Reshaping a minibinder's interface with a DUF3489 protein

The target was a DUF3489 domain-containing protein from Alphaproteobacteria.

Target sequence: MTTSEKKKASSKAAQKSPIKAGTKPNFKSKGPTRLDQLQELITREGGASISEMVEATGWQQHSVRGALAGALKKRGLAITSEKIEGVRRYQATAPAQ

The starting design was a helical minibinder of 93 residues: SPEEEREFLREVFGNPDALEAYVNFQRRELERIIREEPELAESTERELRNLIRDLRRHLREERSEYKRRKIREHLRELREYYRRIRRFIRENQ

The two are predicted to dock like this:
């Protein structure tokens, strides 16, 4: 009888499922990544300013801009910006279905 | 976390298409700031300096001659942007 404990098959299947190459780097980290945090900030009502994104992630401003320029767009987000009350705010919609 | 940021930057800087998109985004932002948001010029100068520093650090570790050439081309572009914003700041003091 094969071992019914199947734990190995589950871990291998999980490892296979998230394709590492695709449009996003699979960080394999334990919790939400800083990219996940940025996505949440810009998909909420009202979006976020660069300052807010820097404060939330602890990243340098140029790194936050780098995420807006490519990594978040690769997730399918349509990112726009608008100046509201003198502050530029970035906003995105969730990936199109 | 500083380690997550460094890994993110390594992935962007090590992918020529991603780096090009990033540098193009920086150019568009610079042009908009000079035109519409001059109050951000000093912070933009500092951030360009930091970006150039971080990209130069990555170049020291990059082994692919193709990628090294692309990074050097973008460093030249970024230094031009840095000189533009510095000139803008000086002329508007």
């Amino acid at each position: 009888m094969t071992t019914s404990e199947k734990k190995k098959a589950s871990s291998k299947a999980a490892q296979k499922s998230p394709i590492k190459a695709g449009t996003k780097p699979n960080f394999k980290s334990k919790g939400p990544t800083r990219l996940d945090q940025l996505q949440e900030l810009i998909t909420r009502e009202g979006g976020a300013s660069i300052s807010e994104m820097v404060e939330a992630t602890g990243w340098q401003q140029h790194s936050v801009r780098g995420a807006l320029a490519g990594a978040l767009k690769k997730r399918g987000l349509a990112i726009t910006s608008e100046k509201i009350e003198g502050v530029r705010r970035y906003q995105a919609t969730a990936p199109a279905q | 976390s500083p380690e997550e940021e460094r890994e993110f930057l390594r992935e962007v800087f090590g992918n020529p298409d991603a780096l090009e998109a990033y540098v193009n985004f920086q150019r568009r932002e610079l042009e908009r700031i000079i035109r519409e948001e001059p109050e951000l010029a000093e912070s933009t100068e500092r951030e360009l300096r930091n970006l150039i520093r971080d990209l130069r650090r990555h170049l020291r570790e990059e082994r692919s001659e193709y990628k090294r050439r692309k990074i050097r081309e973008h460093l030249r572009e970024l230094r031009e942007y840095y000189r533009r914003i510095r000139r803008f700041i000086r002329e508007n003091q």

The site centred on the target's helical stretch from Gln61 to Lys73, which presented His62 and Arg65 beside the small residues Gly66, Ala67, Ala69 and Ala71. One flank added target Arg34, Leu35 and a loop bearing Trp59 and Gln60; on the other, strands carried Lys83, Arg88 and Tyr90.

Every structure and mutational effect described here was predicted by computer, not measured. Each mutant was made from, and compared with, the working design, meaning the best binder up to that point.

1. With Arg32→Met, the modelled interface was essentially unchanged. In the binder's second helix, Arg32 had hydrogen-bonded to target Tyr90 and leaned against target Arg88, while sitting near the positive charges of that arginine and target Arg65. Methionine kept the packing but shed both the charge and the hydrogen bond, so relief from repulsion may have offset the lost bond. The mutation was not kept.

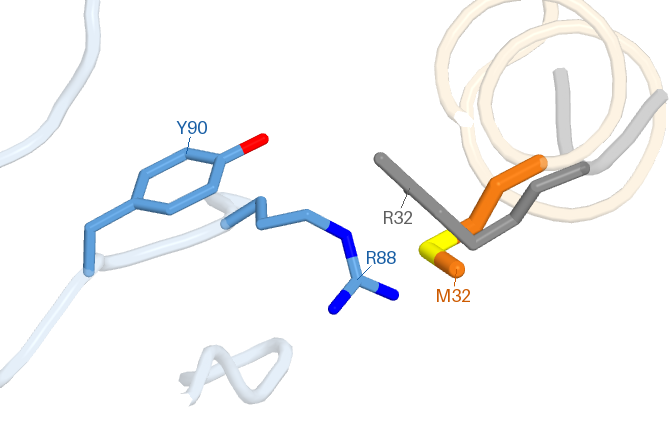
Arg32→Met beside target Arg88 and Tyr90, with the old side chain in gray, the new one in orange and target residues in blue. In every panel, a dashed line is a polar contact in that particular model; the discussion ignores those that don't recur across predictions.

2. Glu5→His made the modelled interface deteriorate sharply. From the first helix, Glu5 had rested against target Trp59 and hydrogen-bonded to target Ser63 and Gln60, including the latter's backbone. The mutant could not be placed reliably on the target and was discarded. A carboxylate can accept several hydrogen bonds at once, an arrangement that a histidine ring probably could not reproduce.

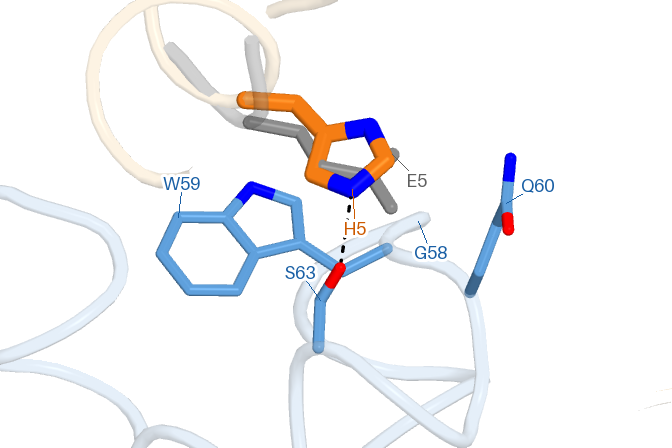
Glu5→His with target Gly58, Trp59, Gln60 and Ser63.

3. After Asp54→Pro, the modelled interface deteriorated greatly. Asp54, in the third helix, had hydrogen-bonded to target Gln60 and His62, whereas proline made no lasting contact. Proline also lacks the backbone amide hydrogen that a helix needs, so the damage could have come from a distorted helix, and this mutant alone could not separate that from the lost bonds. Aspartate stayed.

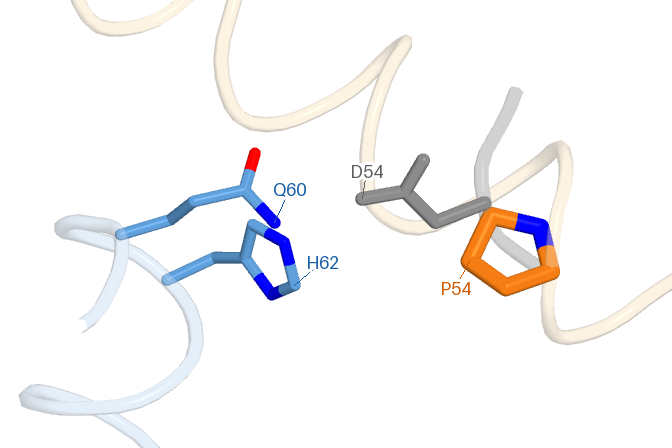
Asp54→Pro with target Gln60 and His62.

4. Glu29→Tyr left the modelled interface about level. This second-helix glutamate had formed a salt bridge with target Arg65 and a hydrogen bond with target Tyr90. Tyrosine gave up both but lay against the arginine, which also gained a hydrogen bond from binder Gln26. The new contacts seemingly compensated for the old, and the working design was unchanged.

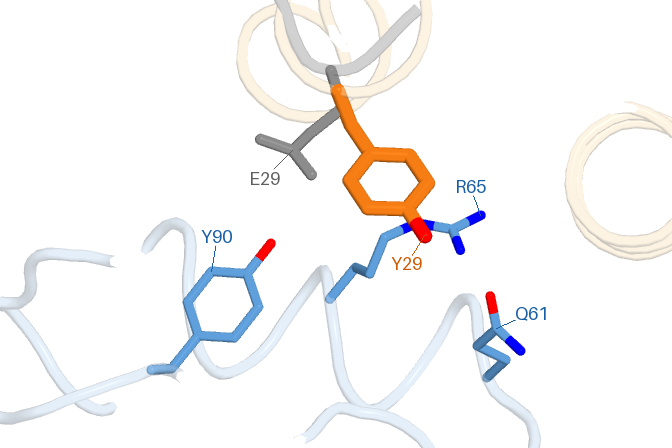
Glu29→Tyr with target Gln61, Arg65 and Tyr90.

5. The combination Glu4→Leu/Phe8→Ala/Glu29→Ala caused a large deterioration of the modelled interface. Phe8, in the first helix, had nestled among target Leu35, Trp59, Gly66, Ala67 and Ala71, while binder Glu4 and Glu29 had paired with target Arg34 and Arg65, respectively. No dependable complex emerged, and the mutant was dropped. Emptying a hydrophobic pocket while removing salt bridges was a plausible cause, though no single mutation could be blamed.

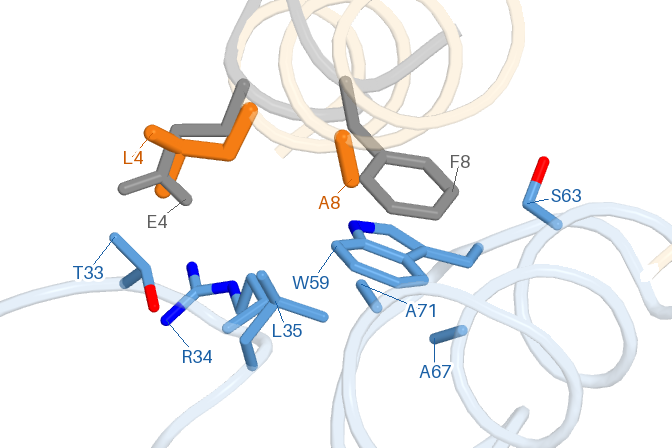
Phe8→Ala and Glu4→Leu with target residues including Arg34, Leu35, Trp59 and Ala67.

6. With Phe8→Lys alone, the modelled interface deteriorated severely. The binder's position became uncertain, and the mutation was rejected. Lysine put a flexible, charged chain where a flat ring had met target Leu35, Trp59 and the nearby alanines. Burying a charge without a partner is costly, which suggested that this pocket needed a nonpolar occupant.

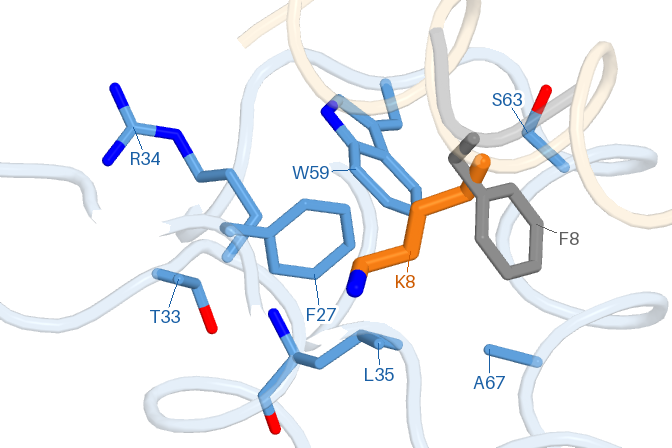
Phe8→Lys, with the mutant laid onto the earlier design's pose, near target residues including Leu35, Trp59, Ser63 and Ala67.

7. Phe8→Lys/Tyr22→Asn/Asn50→Tyr also brought a steep deterioration of the modelled interface, with no trustworthy placement. Tyr22, in the second helix, had hydrogen-bonded to target His62 and covered target Arg65 and Gly66; Asn50, in the third, had only grazed target Gln60 and His62. Since Phe8→Lys was damaging by itself, this discarded mutant revealed little about the other two positions.

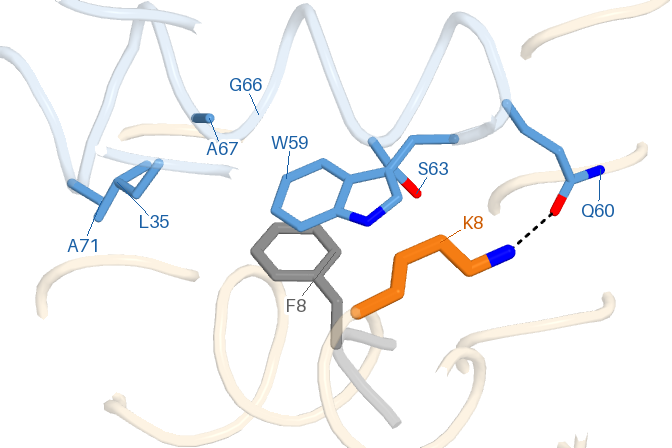
Phe8→Lys with target residues including Leu35, Trp59, Gly66 and Ala71.

8. Under Ser1→Asp/Glu11→Gln/Glu37→Met, the modelled interface deteriorated. Binder position 1 only brushed the target before and after, and position 11 stayed clear of it. In the loop after the second helix, methionine preserved Glu37's packing against target Lys83 but lost its salt bridge to target Arg88. The bridges from binder Glu39 to target Lys83 and from binder Glu4 to target Arg34 vanished too. Weaker charge pairing may explain the result, although the mutations were not separated. None was retained.

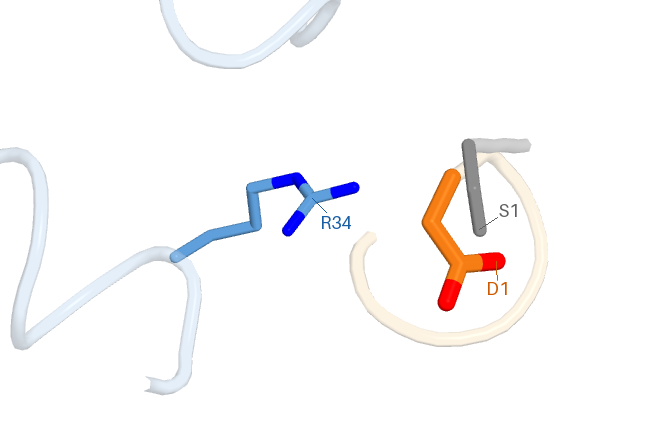
Ser1→Asp with target Arg34.

9. With Gln26→Glu/Asp54→Trp/Ile89→Arg, the modelled interface improved, and this mutant became the working design. Gln26, in the second helix, had scarcely reached target Arg65; glutamate packed against it and formed a salt bridge. Trp54 abandoned the aspartate's hydrogen bonds and held no consistent contact, while position 89, in the fourth helix, remained off the interface. Target His62 gained contacts from binder Phe13 and Glu47 and lost others from binder Leu9 and Tyr22. The new charge pair was the most obvious benefit, but it was not tested alone. Because Asp54's bonds proved dispensable here, the earlier proline had more likely done its harm through the helix backbone.

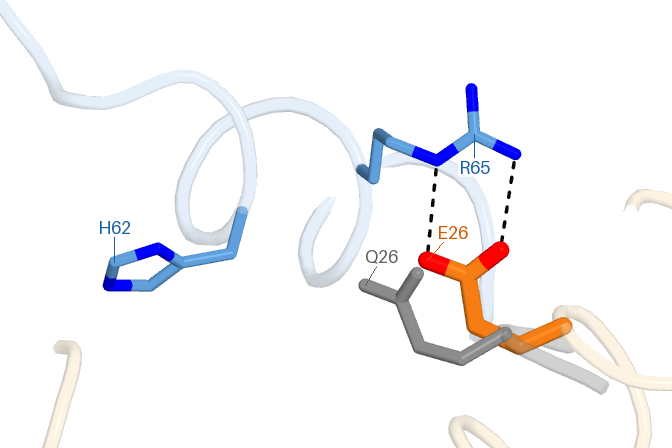
Gln26→Glu with target His62 and Arg65.

10. Glu4→Ala/Glu5→Ser/Glu37→Arg made the modelled interface deteriorate drastically, leaving no credible binding arrangement. Glu4 had lain against target Thr33, Arg34 and Trp59, and Glu5 had bonded to target Gln60 and Ser63. Their shorter replacements probably could not span those distances, while Arg37 put a positive charge where glutamate had paired with target Arg88. Any of these could have contributed, and all were set aside.

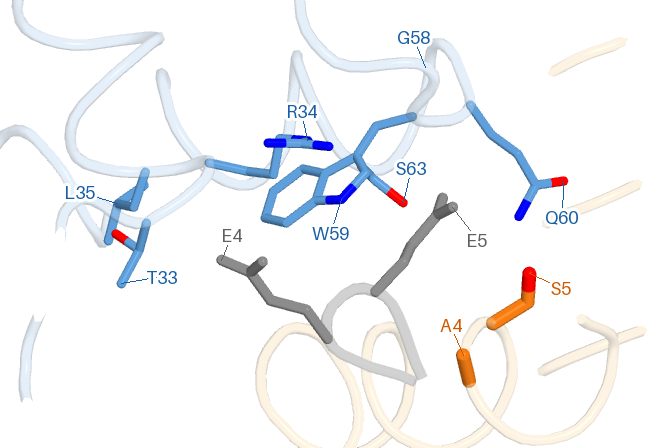
Glu5→Ser and Glu4→Ala, with the mutant laid onto the earlier design's pose, near target residues including Arg34, Trp59, Gln60 and Ser63.

11. Thr44→Phe improved the modelled interface and was carried forward. Threonine, in the third helix, had made no stable contact, but the larger phenylalanine reached target Arg65. An aromatic ring suits the flat, positive end of an arginine, which may account for the gain. Binder Val12 and Phe13 also settled onto target Gly66, although binder Glu36 lost its bonds to target Lys83 and Arg88. Here the benefit could be assigned to a single mutation.

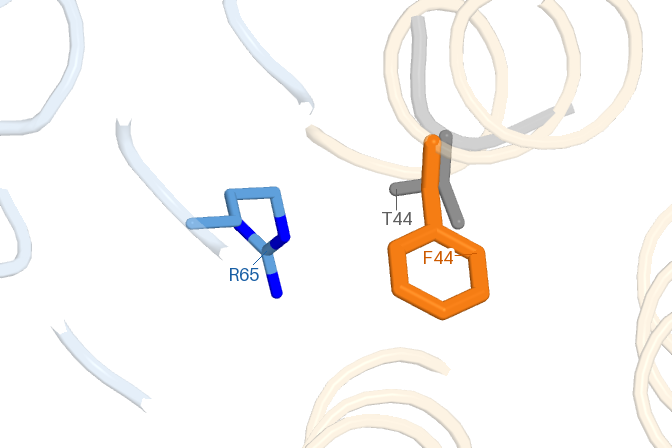
Thr44→Phe with target Arg65.

12. Following Tyr22→Phe/Asn24→Arg/Trp54→Asp, the modelled interface held steady. Phe22 kept the tyrosine's packing against target Arg65, Gly66 and Ala69 and added His62, hinting that the ring mattered more than the hydroxyl. Asp54 regained a hydrogen bond to target His62, and binder position 24 stayed out of contact. In the first helix, Leu9 returned to the target as Val12 and Phe13 lost their contacts. The exchange appeared roughly even and was not adopted.

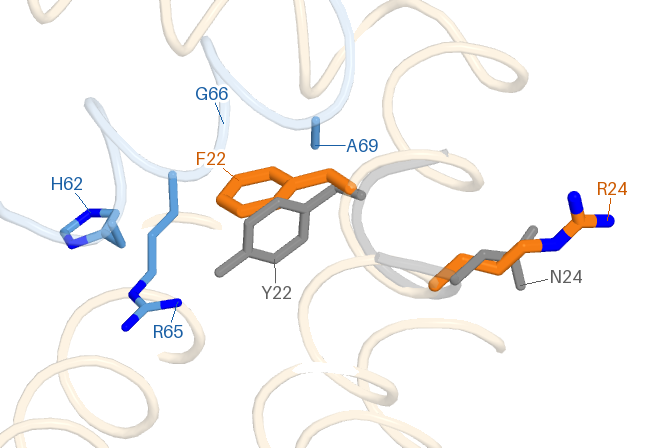
Tyr22→Phe and Asn24→Arg with target His62, Arg65, Gly66 and Ala69.

13. Tyr22→Phe/Trp54→Asp/Glu91→Arg likewise made no appreciable difference to the modelled interface. Phe22 and the first helix behaved as in the preceding mutant, Asp54 bonded to both target Gln60 and His62, and position 91, in the fourth helix, did not engage the target. Restoring the aspartate's hydrogen bonds again gave no net advantage in this company, so the working design stood.

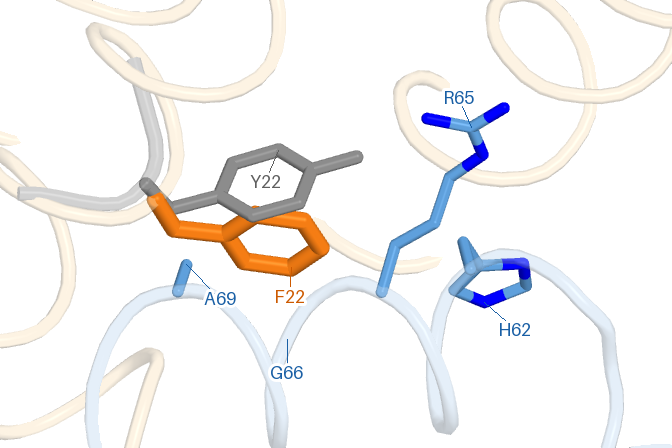
Tyr22→Phe with target His62, Arg65, Gly66 and Ala69.

14. With Phe13→Tyr/Arg32→Tyr/Phe44→Gln, the modelled interface deteriorated strongly. Tyr13 still touched target His62 but no longer Gly66, and Tyr32 lay against target Arg88 without the hydrogen bond to Tyr90. Gln44 bonded to target Gln61 instead of covering Arg65, which also lost packing from binder Glu29. Uncovering target Arg65 and Gly66 was a reasonable explanation, though each mutation's share was unknown. The mutant was rejected.

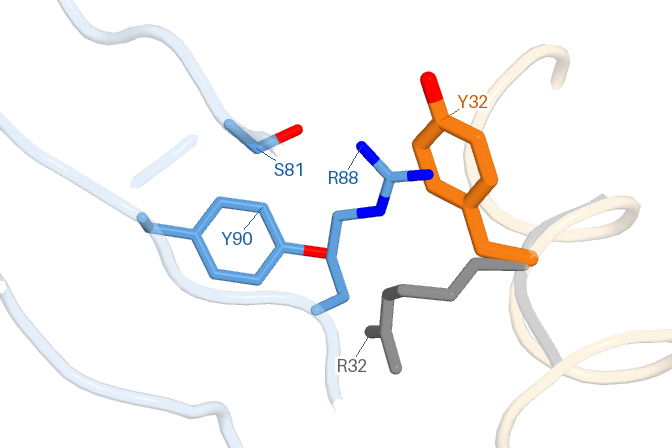
Arg32→Tyr, with the old binder laid onto the new pose, near target Ser81, Arg88 and Tyr90.

15. Glu5→Lys/Phe25→Tyr/Glu37→Arg produced a major deterioration of the modelled interface and was not kept. With no reliable placement, only the old contacts offered clues. Lysine could not accept Glu5's hydrogen bonds, and Arg37 would be expected to repel target Lys83 and Arg88. Phe25, in the second helix, had rested on target Arg65, Leu68 and Ala69; any effect of adding a hydroxyl there was obscured by the two charge reversals.

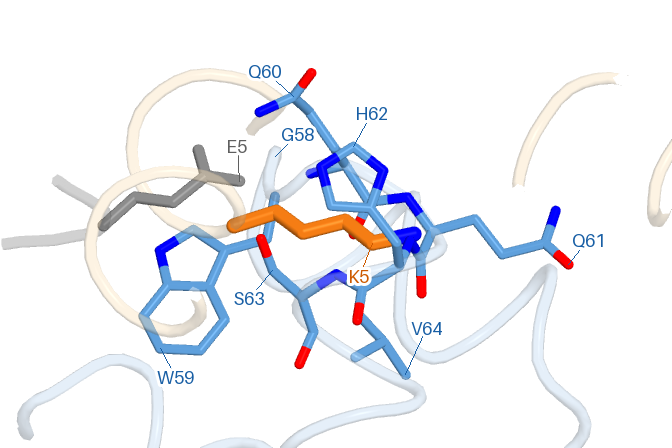
Glu5→Lys, with the mutant laid onto the earlier design's pose, near target Gly58 through Val64.

16. After Phe8→Val/Phe13→Tyr/Arg32→Glu, the modelled interface deteriorated sharply. Val8 touched only target Trp59, leaving the rest of the phenylalanine's pocket unengaged. Tyr13 traded packing against target His62 and Gly66 for a hydrogen bond to that histidine's backbone, and binder Glu5 lost a bond to target Gln60. Glu32 turned a repulsion into a salt bridge with target Arg88, but the losses along the first helix apparently outweighed it. The mutant was discarded.

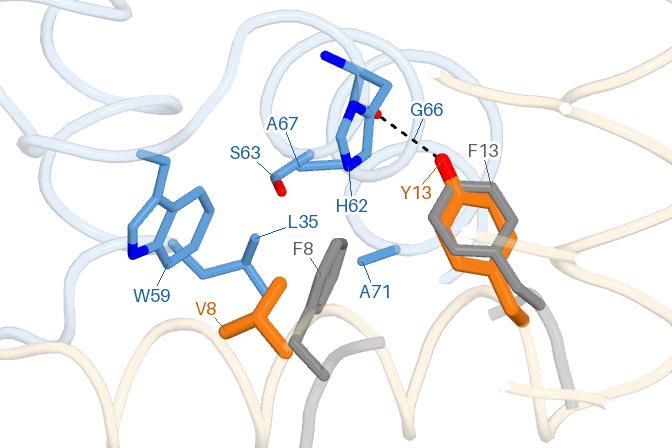
Phe8→Val and Phe13→Tyr with target residues including Leu35, Trp59, His62 and Gly66.

The best design overall was mutant 11, carrying Gln26→Glu/Thr44→Phe/Asp54→Trp/Ile89→Arg. Its modelled interface was greatly improved over the start and was predicted with confidence.

Final sequence: SPEEEREFLREVFGNPDALEAYVNFERRELERIIREEPELAESFERELRNLIRWLRRHLREERSEYKRRKIREHLRELREYYRRIRRFRRENQ

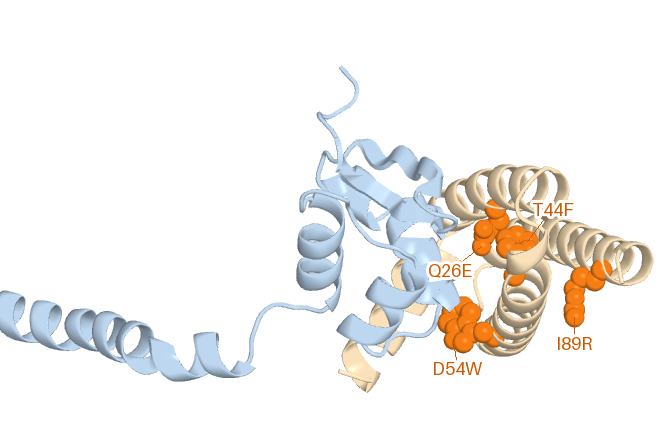
The whole final complex, with the target in pale blue, the binder in pale orange and the side chains that differ from the start as orange spheres.

Against this target, the predictions favored two anchors on the binder's first helix: a large hydrophobic ring at position 8, filling the pocket by target Leu35 and Trp59, and glutamate at position 5, accepting hydrogen bonds from target Gln60 and Ser63. They also favored surrounding target Arg65 with rings and acids, supplied by binder Tyr22, Phe25, Phe44, Glu26 and Glu29. Of these, only Phe44 showed a benefit in isolation, while position 29 tolerated tyrosine and position 22 appeared to accept phenylalanine. Combined mutants gave weaker support for phenylalanine at binder position 13, over target His62 and Gly66, and for acids at binder positions 37 and 39, facing target Lys83 and Arg88.

The predictions disfavored a small or charged side chain at binder position 8, loss of the glutamate at 5, proline in the helix at 54 and, less certainly, positive charge at 37. Individual hydrogen bonds from binder positions 29, 32 and 54 looked expendable, provided the anchors and the helices stayed intact.